# A nanobody interface on ribonuclease VapC

A tryptophan on a short strand is the most distinctive residue of this site on ribonuclease VapC. An exposed loop leads into it, and the helices beside it present both hydrophobic and charged side chains. The binder was a nanobody of 120 residues, numbered here sequentially rather than by an antibody scheme.

Target sequence: MIYLESAAVVKLVHAEAETQALRDWLDERAETGWTSSVLAEIESSRALARHAPEAIARLHPVLDLIELVELDAGIRILAQTVKPATVRSLDAIHLATALRIRSQLTSFVTYDKRLADAAQAAGLTVDMPA

Starting nanobody: QVQLVESGGGLVQAGGSLRLSCAASGSISGFKGMGWYRQAPGKQREVVATSYMLSGPKYADSVKGRFTISRDNDKNTVDLQMNNLKPEDTADYYCRAIIRAALAPVPSYWGQGTQVTVSS

Predicted complex (target, then binder):
């Protein structure tokens, strides 16, 4: 499975420098499951409302391709202890969700350097298609 | 379960045109892609054209400029317009759909195929 954190989801619907590379990279891996946290629905909606409200109509079709993992008690507990302690709370939830399912993951996709470093240190394979 | 039904195959002379259609039905949650594949006798199945959800259509080099894939998301159909057909296009043509799944591998579904014969 491929884990897409919220900034990666936004990049799929709002044209940025990496958007086409990310779309192509995912479509080449269409037979692999795509997943994220339920937070991605909230975070991506709010980010587009601020920066690209015209792109909101394109969000729902993209989210329909992604399996959203619920924020259960196990993930909440794991998110409290993900390292380093400087990882922001919402990013800690993404990392905890990915770690909960790490045996099924082939990639963790983020463009945030701090989160990428934390994910790599936790043993996840990080990709930043460009 | 997803079911794919192809139509539009047949016999056509070289230089002619055909339009293939594929209709998807059943329990469907999120298409990642739909496409057309073909298999000539004694050969491996090969990709012809794919309409991916994110990046749009892709074509095999052998059909670029002659074939056009189009998708209607409201009808859950994918069509292949085949122009300037050549004898080497003779094959069984199969529709494929890739859908979202919670587990890897992601399910992919195939139609039963429709025969295209291009005579010289």
């Amino acid at each position: 499975m491929i884990y897409l954190e919220s900034a990666a989801v936004v990049k799929l619907v709002h044209a940025e420098a990496e958007t086409q590379a990310l779309r192509d990279w995912l479509d080449e891996r269409a037979e692999t499951g795509w997943t994220s946290s339920v937070l991605a629905e909230i975070e991506s909606s709010r980010a587009l409302a601020r920066h690209a409200p015209e792109a909101i109509a394109r969000l729902h079709p993209v989210l329909d391709l992604i399996e959203l993992v619920e924020l259960d008690a196990g993930i909440r507990i794991l998110a409290q202890t993900v390292k380093p302690a400087t990882v922001r709370s919402l990013d800690a939830i993404h990392l905890a969700t990915a770690l909960r399912i790490r045996s099924q993951l082939t990639s963790f996709v983020t463009y945030d350097k701090r989160l990428a470093d934390a994910a790599q240190a936790a043993g996840l394979t990080v990709d930043m298609p460009a | 379960q997803v079911q794919l039904v192809e139509s539009g195959g047949g016999l056509v002379q070289a230089g002619g045109s055909l339009r293939l259609s594929c209709a998807a039905s059943g329990s469907i949650s999120g298409f990642k892609g739909m496409g057309w594949y073909r298999q000539a006798p004694g050969k491996q199945r090969e990709v012809v054209a794919t309409s991916y959800m994110l990046s749009g259509p892709k074509y095999a080099d052998s059909v670029k400029g002659r074939f056009t894939i189009s998708r209607d998301n409201d009808k859950n159909t994918v069509d292949l317009q085949m122009n300037n057909l050549k004898p080497e296009d003779t094959a069984d043509y199969y529709c494929r759909a890739i859908i979202r799944a919670a587990l890897a591998p992601v399910p992919s579904y195939w139609g039963q195929g429709t025969q295209v014969t291009v005579s010289s």

Every structure and every effect on binding described here was computed, not measured. Each trial was compared with its parent, the best design up to that point, and all substitutions were in the binder.

## The loop before W34 and its flanking helices

Trial 1 combined K32F, M53F and S55T, and predicted affinity fell sharply. In the parent, binder K32 in CDR1 lay against target A30 and W34 and hydrogen-bonded to the backbone of A30 and T32. In CDR2, M53 rested on target P61 and L65, while S55 met R23 and D24 and hydrogen-bonded to D27. The variant could not be placed reliably, so its contacts were unknown, and this trial alone could not identify the cause.

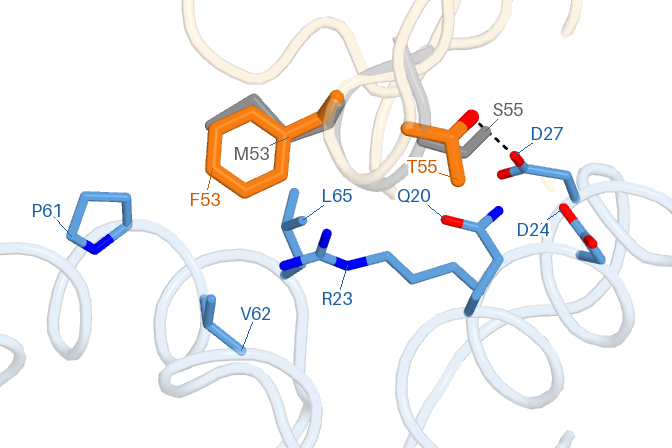
S55T and M53F near target R23, D24, D27, P61 and L65, with old side chains in gray, new ones in orange and target residues in blue. In every panel, a dashed line is a polar contact in that particular model; some don't hold up in repeat predictions, and the text doesn't count them.

Trial 2 made K32F alone, and predicted affinity again dropped steeply. The phenylalanine held no consistent contact and the pose shifted. Binder F31 moved onto target L65 as M53 and L54 left it, and R100 exchanged its hydrogen bond to the D64 backbone for one to A30. Lysine can lay its carbon chain along a tryptophan while donating hydrogen bonds to backbone carbonyls. A phenyl ring has no such donor, which probably explained the loss.

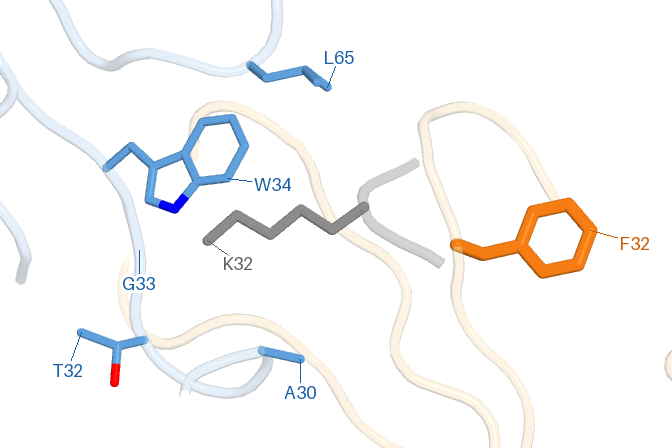
K32F beside target A30, T32, G33 and W34.

With Y52T in trial 3, predicted affinity fell. The CDR2 tyrosine had covered target D27 and A30. Threonine stayed against D27 and added a hydrogen bond to it, but no longer reached A30, while binder R96 drew closer to target E31. The new bond apparently did not compensate for the broad surface of the ring.

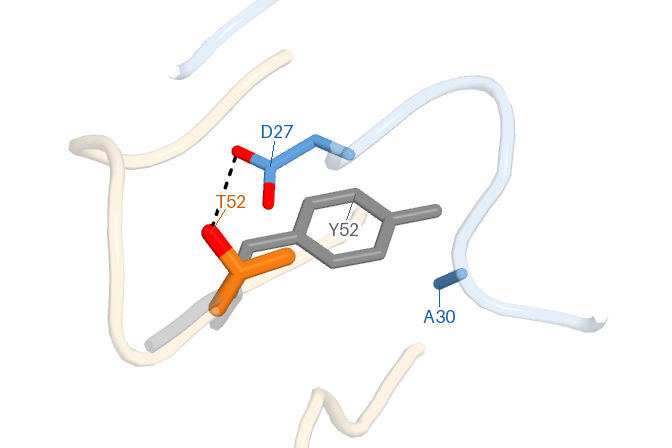
Y52T beside target D27 and A30.

Trial 4 brought together G33L, M53F and S55T, and predicted affinity rose. Binder L33 grazed target A30, where glycine had made no lasting contact. F53 added V62 to the P61 and L65 contacts of methionine, plausibly covering this hydrophobic patch more fully, and T55 preserved the interactions of serine. These changes came with the loss of L54's contact with target L65 and R100's bond to the D64 backbone. No single substitution could be credited, but the result pointed to K32F as the main liability in trial 1. All three were carried forward.

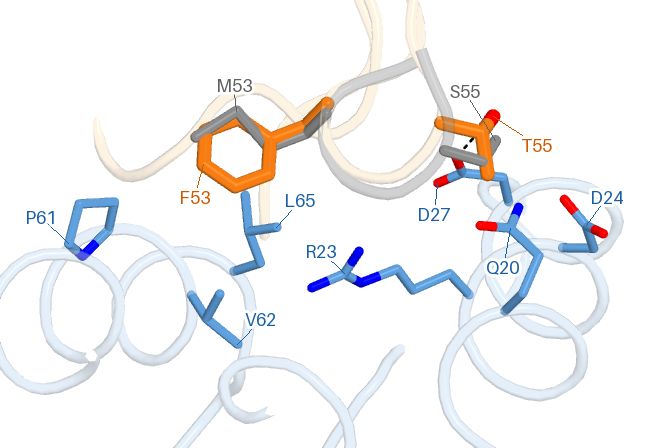
S55T and M53F with target R23, D24, D27, P61, V62 and L65.

## CDR1 at the edge of the site

Predicted affinity rose with F31I in trial 5. Like the phenylalanine, the isoleucine only brushed target L65, so its own contacts did not explain the gain. However, binder L54 returned to L65 and R100 recovered its hydrogen bond to the D64 backbone, suggesting that I31 let the neighbouring loops settle more favorably. This design became the parent.

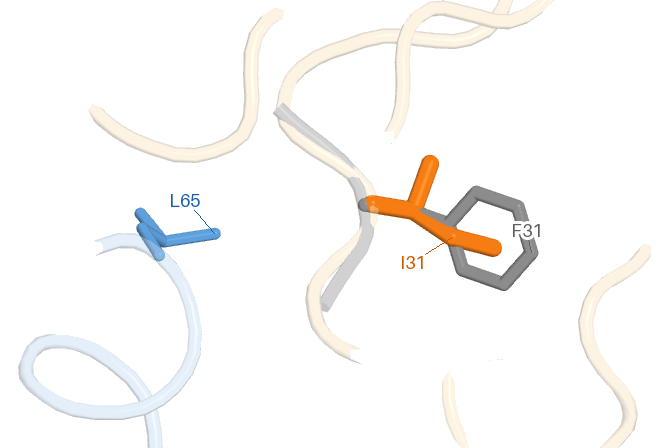
F31I next to target L65.

Trial 6 applied K32F to this parent and produced a large fall in predicted affinity. No dependable pose emerged once the lysine, with its bonds to the backbone of target A30 and T32, was removed. The intervening substitutions had evidently not made it dispensable.

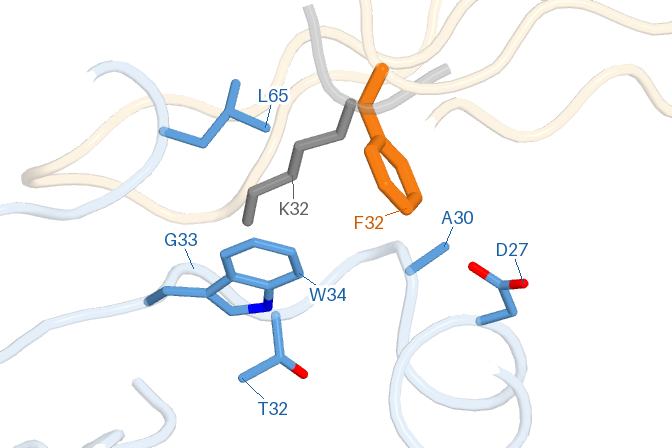
K32F with target D27, A30, T32 and W34.

## CDR2 along the D27 helix

T55H, in trial 7, lowered predicted affinity greatly. Threonine had touched target R23 and D24 and bonded to D27 through both backbone and side chain. Histidine remained against R23 and kept a side-chain bond to D27, but lost D24 and the backbone bond, and binder L54 also withdrew from D27. A small hydroxyl residue probably allowed a close approach to the helix that the imidazole ring obstructed.

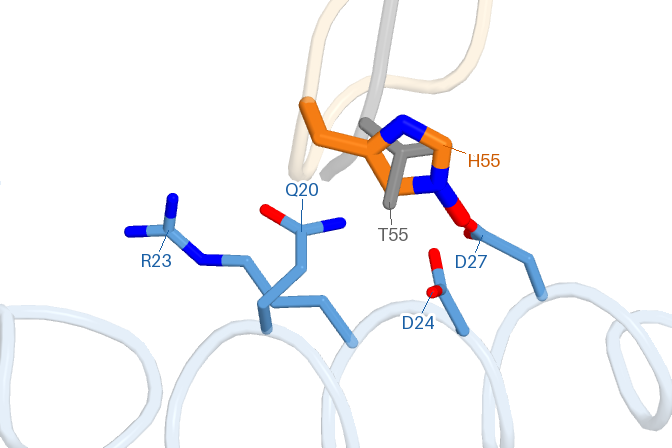
T55H facing target R23, D24 and D27.

Trial 8 paired I31L with Y52L, and predicted affinity fell far below the parent's. Binder L31 still skimmed target L65, L52 still lay against D27, and R100 gained packing against E67. These contacts offered little explanation. The loss of the tyrosine was a reasonable suspect after trial 3, but its effect could not be separated from that of I31L.

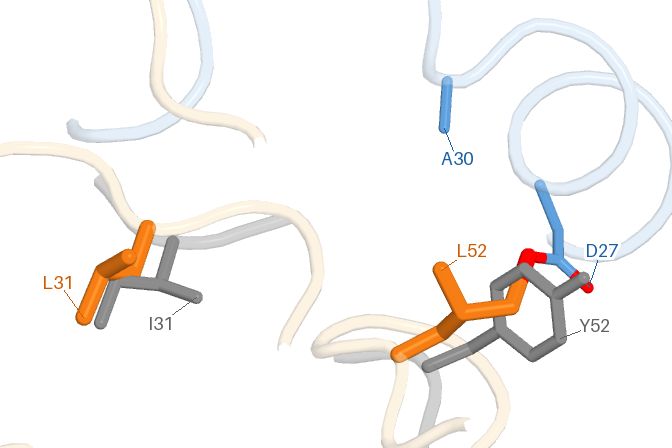
Y52L and I31L, shown with target D27 and A30.

A steep fall in predicted affinity followed Y52Q, F53K and T55S in trial 9. Binder Q52 stayed on target D27 and bonded to its backbone, and R100 pressed closer to E67. K53 retained L65 but lost P61, and S55 kept its bonds to D27 while losing R23 and D24. Serine had served in the starting design, so the likelier costs were the missing tyrosine and a charge placed on a hydrophobic patch, although neither was isolated.

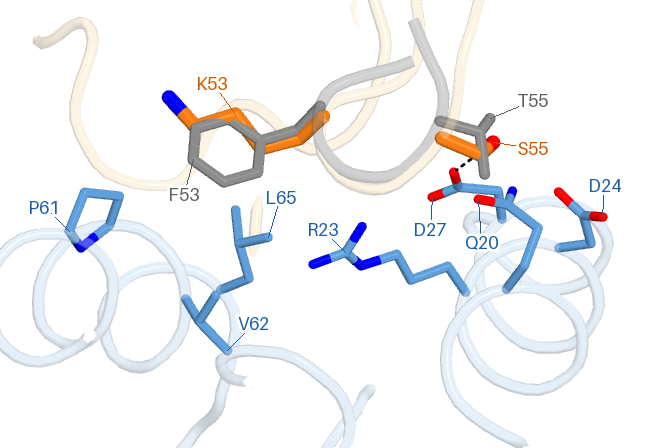
T55S and F53K with target R23, D24, D27, P61 and L65.

In trial 10, T55R and S108K together cut predicted affinity sharply. Binder S108, in CDR3, had only just reached target E31, whereas T55 had been closely engaged with D27. Positive charges near these acidic residues might have seemed complementary, yet the complex could not be modelled with confidence. Arginine may have been too bulky at position 55, as histidine appeared to be, but a contribution from K108 remained possible.

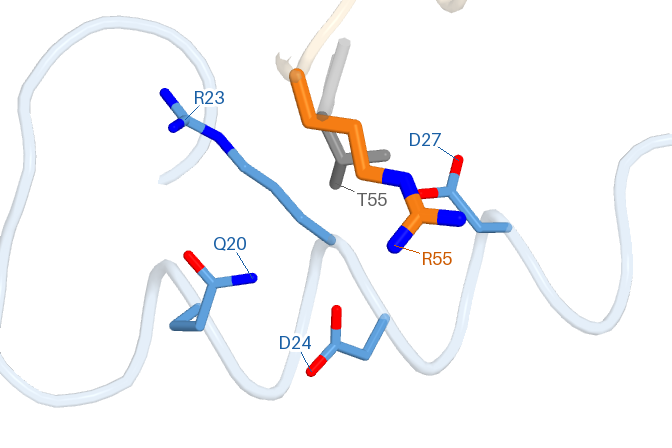
T55R near target Q20, R23, D24 and D27.

## CDR3 and the hydrophobic face around W34

Trial 11 introduced L103S and P105T in CDR3, and predicted affinity rose. Both positions remained peripheral: binder S103 lightly touched target M1 as well as the G33 that leucine had grazed, and T105, like proline, skimmed E31. Between them, binder A104 formed a new backbone-to-backbone hydrogen bond with target G33. L54 also reached target L12, while V106 lost T32. Removing the proline's constraint or an exposed leucine may have let the loop align with the target backbone. The pair was kept in the new parent.

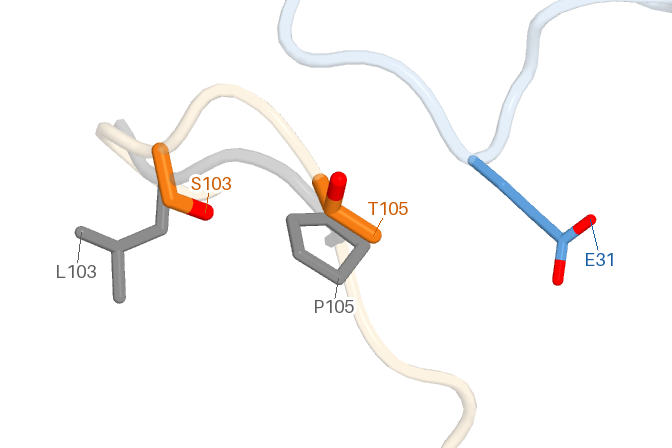
L103S and P105T near target E31.

Predicted affinity dropped heavily in trial 12, which combined L54V, R96K and I98G. Binder L54 had nestled among target L12, R23, L26, D27, W34 and L65, R96 had formed a salt bridge with E31, and I98 had rested on A30 and E31. The variant adopted a different pose, with V54 against target M1, E67 and V69, K96 paired with D64, and G98 scarcely reaching L65. Shortening these side chains together probably removed too much support for the original orientation, though their separate shares were unknown.

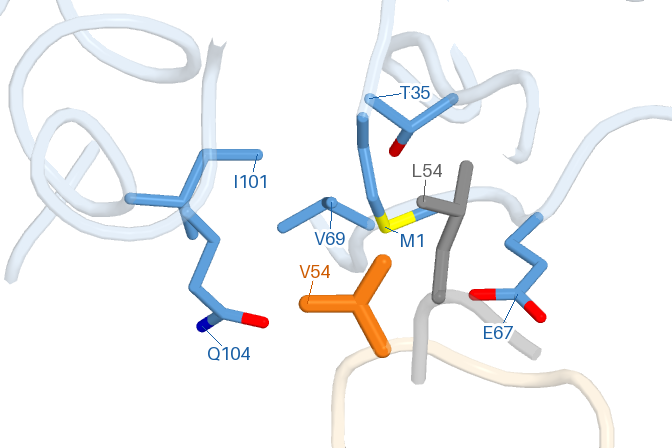
L54V with the old binder laid onto the new pose, near target M1, E67 and V69.

Trial 13 made Y52H and S103Y, and predicted affinity fell. Histidine kept the contact with target D27, and binder Y103 formed a backbone hydrogen bond with target G33. Binder T55 gained packing against D27 and V106 against T32, but L54 lost target L12. That loss may have mattered, although the contacts gave no clear account. As before, a design lacking Y52 fell short of its parent.

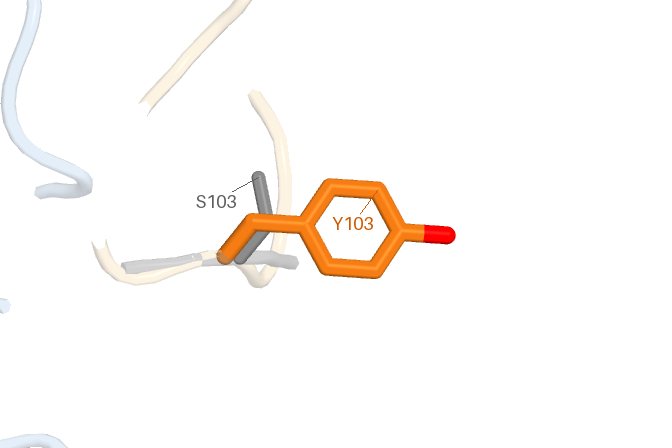
S103Y, with no target residue close enough to be drawn.

With F53Y, L54F and V106L in trial 14, predicted affinity was essentially unchanged. Binder Y53 kept target L65 but lost P61 and V62. F54 occupied much the same site as leucine, exchanging L26 for V62 and adding a backbone bond to D27. L106 preserved the backbone bond to E31 and extended to T32 and G33, while T55 lost target R23 and I98 lost A30. Gains and losses may have cancelled, and the parent was retained.

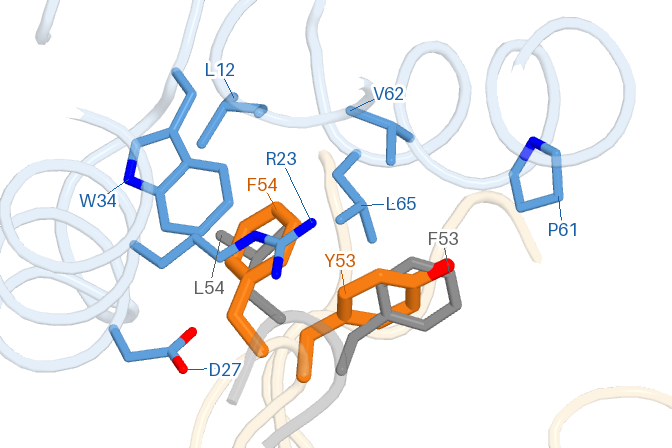
L54F and F53Y among target L12, R23, D27, W34, P61, V62 and L65.

Trial 15 combined G30H in CDR1 with A104R in CDR3, and predicted affinity declined. Binder H30 settled against target D64, which glycine had only grazed. R104 made glancing contacts with target M1, E31 to G33, S103 and Q104, but lacked alanine's backbone bond to G33. Although V106 regained T32, L54 lost target L12 and L65. The added bulk at one or both positions seemed to have traded well-seated interactions for superficial ones.

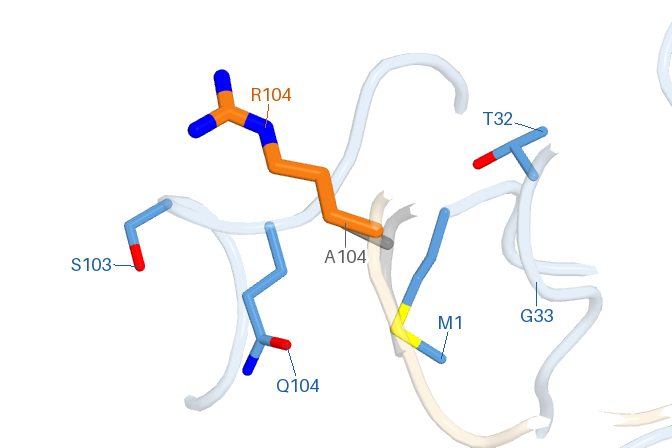
A104R near target M1, T32, G33, S103 and Q104.

## What the target asks of a binder

The best design came from trial 11 and carried F31I, G33L, M53F, S55T, L103S and P105T. Its predicted affinity was far above that of the starting nanobody, and its interface was modelled with confidence.

Final nanobody: QVQLVESGGGLVQAGGSLRLSCAASGSISGIKLMGWYRQAPGKQREVVATSYFLTGPKYADSVKGRFTISRDNDKNTVDLQMNNLKPEDTADYYCRAIIRAASATVPSYWGQGTQVTVSS

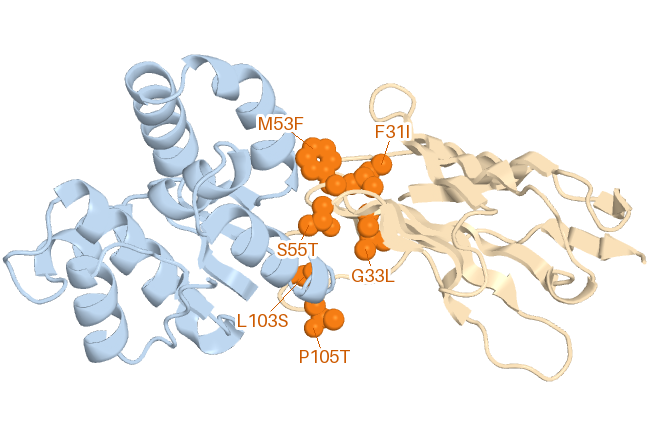
The final complex, with the target in pale blue, the binder in pale orange and side chains that differ from the start as orange spheres.

The predictions favored a lysine at binder position 32, lying against target W34 and bonding to the preceding loop. In CDR2 they favored tyrosine at 52 over target D27, a hydrophobic side chain such as phenylalanine at 53 on P61, V62 and L65, and a small hydroxyl residue at 55 bonded to D27. Position 54 suited a large hydrophobic residue between target L12, L26, W34 and L65: leucine, or possibly phenylalanine. At the edge, isoleucine was preferred to phenylalanine at 31.

In CDR3, the favored design paired R96 and R100 with target E31 and E67, rested I98 on A30 and E31, and bonded the backbones of A104 and V106 to G33 and E31. These features were not tested singly.

The clearest changes to avoid, by these predictions, were phenylalanine at 32, bulk at 55 and replacement of Y52. Evidence from combined substitutions also argued against a charge at 53, shortening positions 54, 96 and 98 together, and adding large side chains at 30 and 104.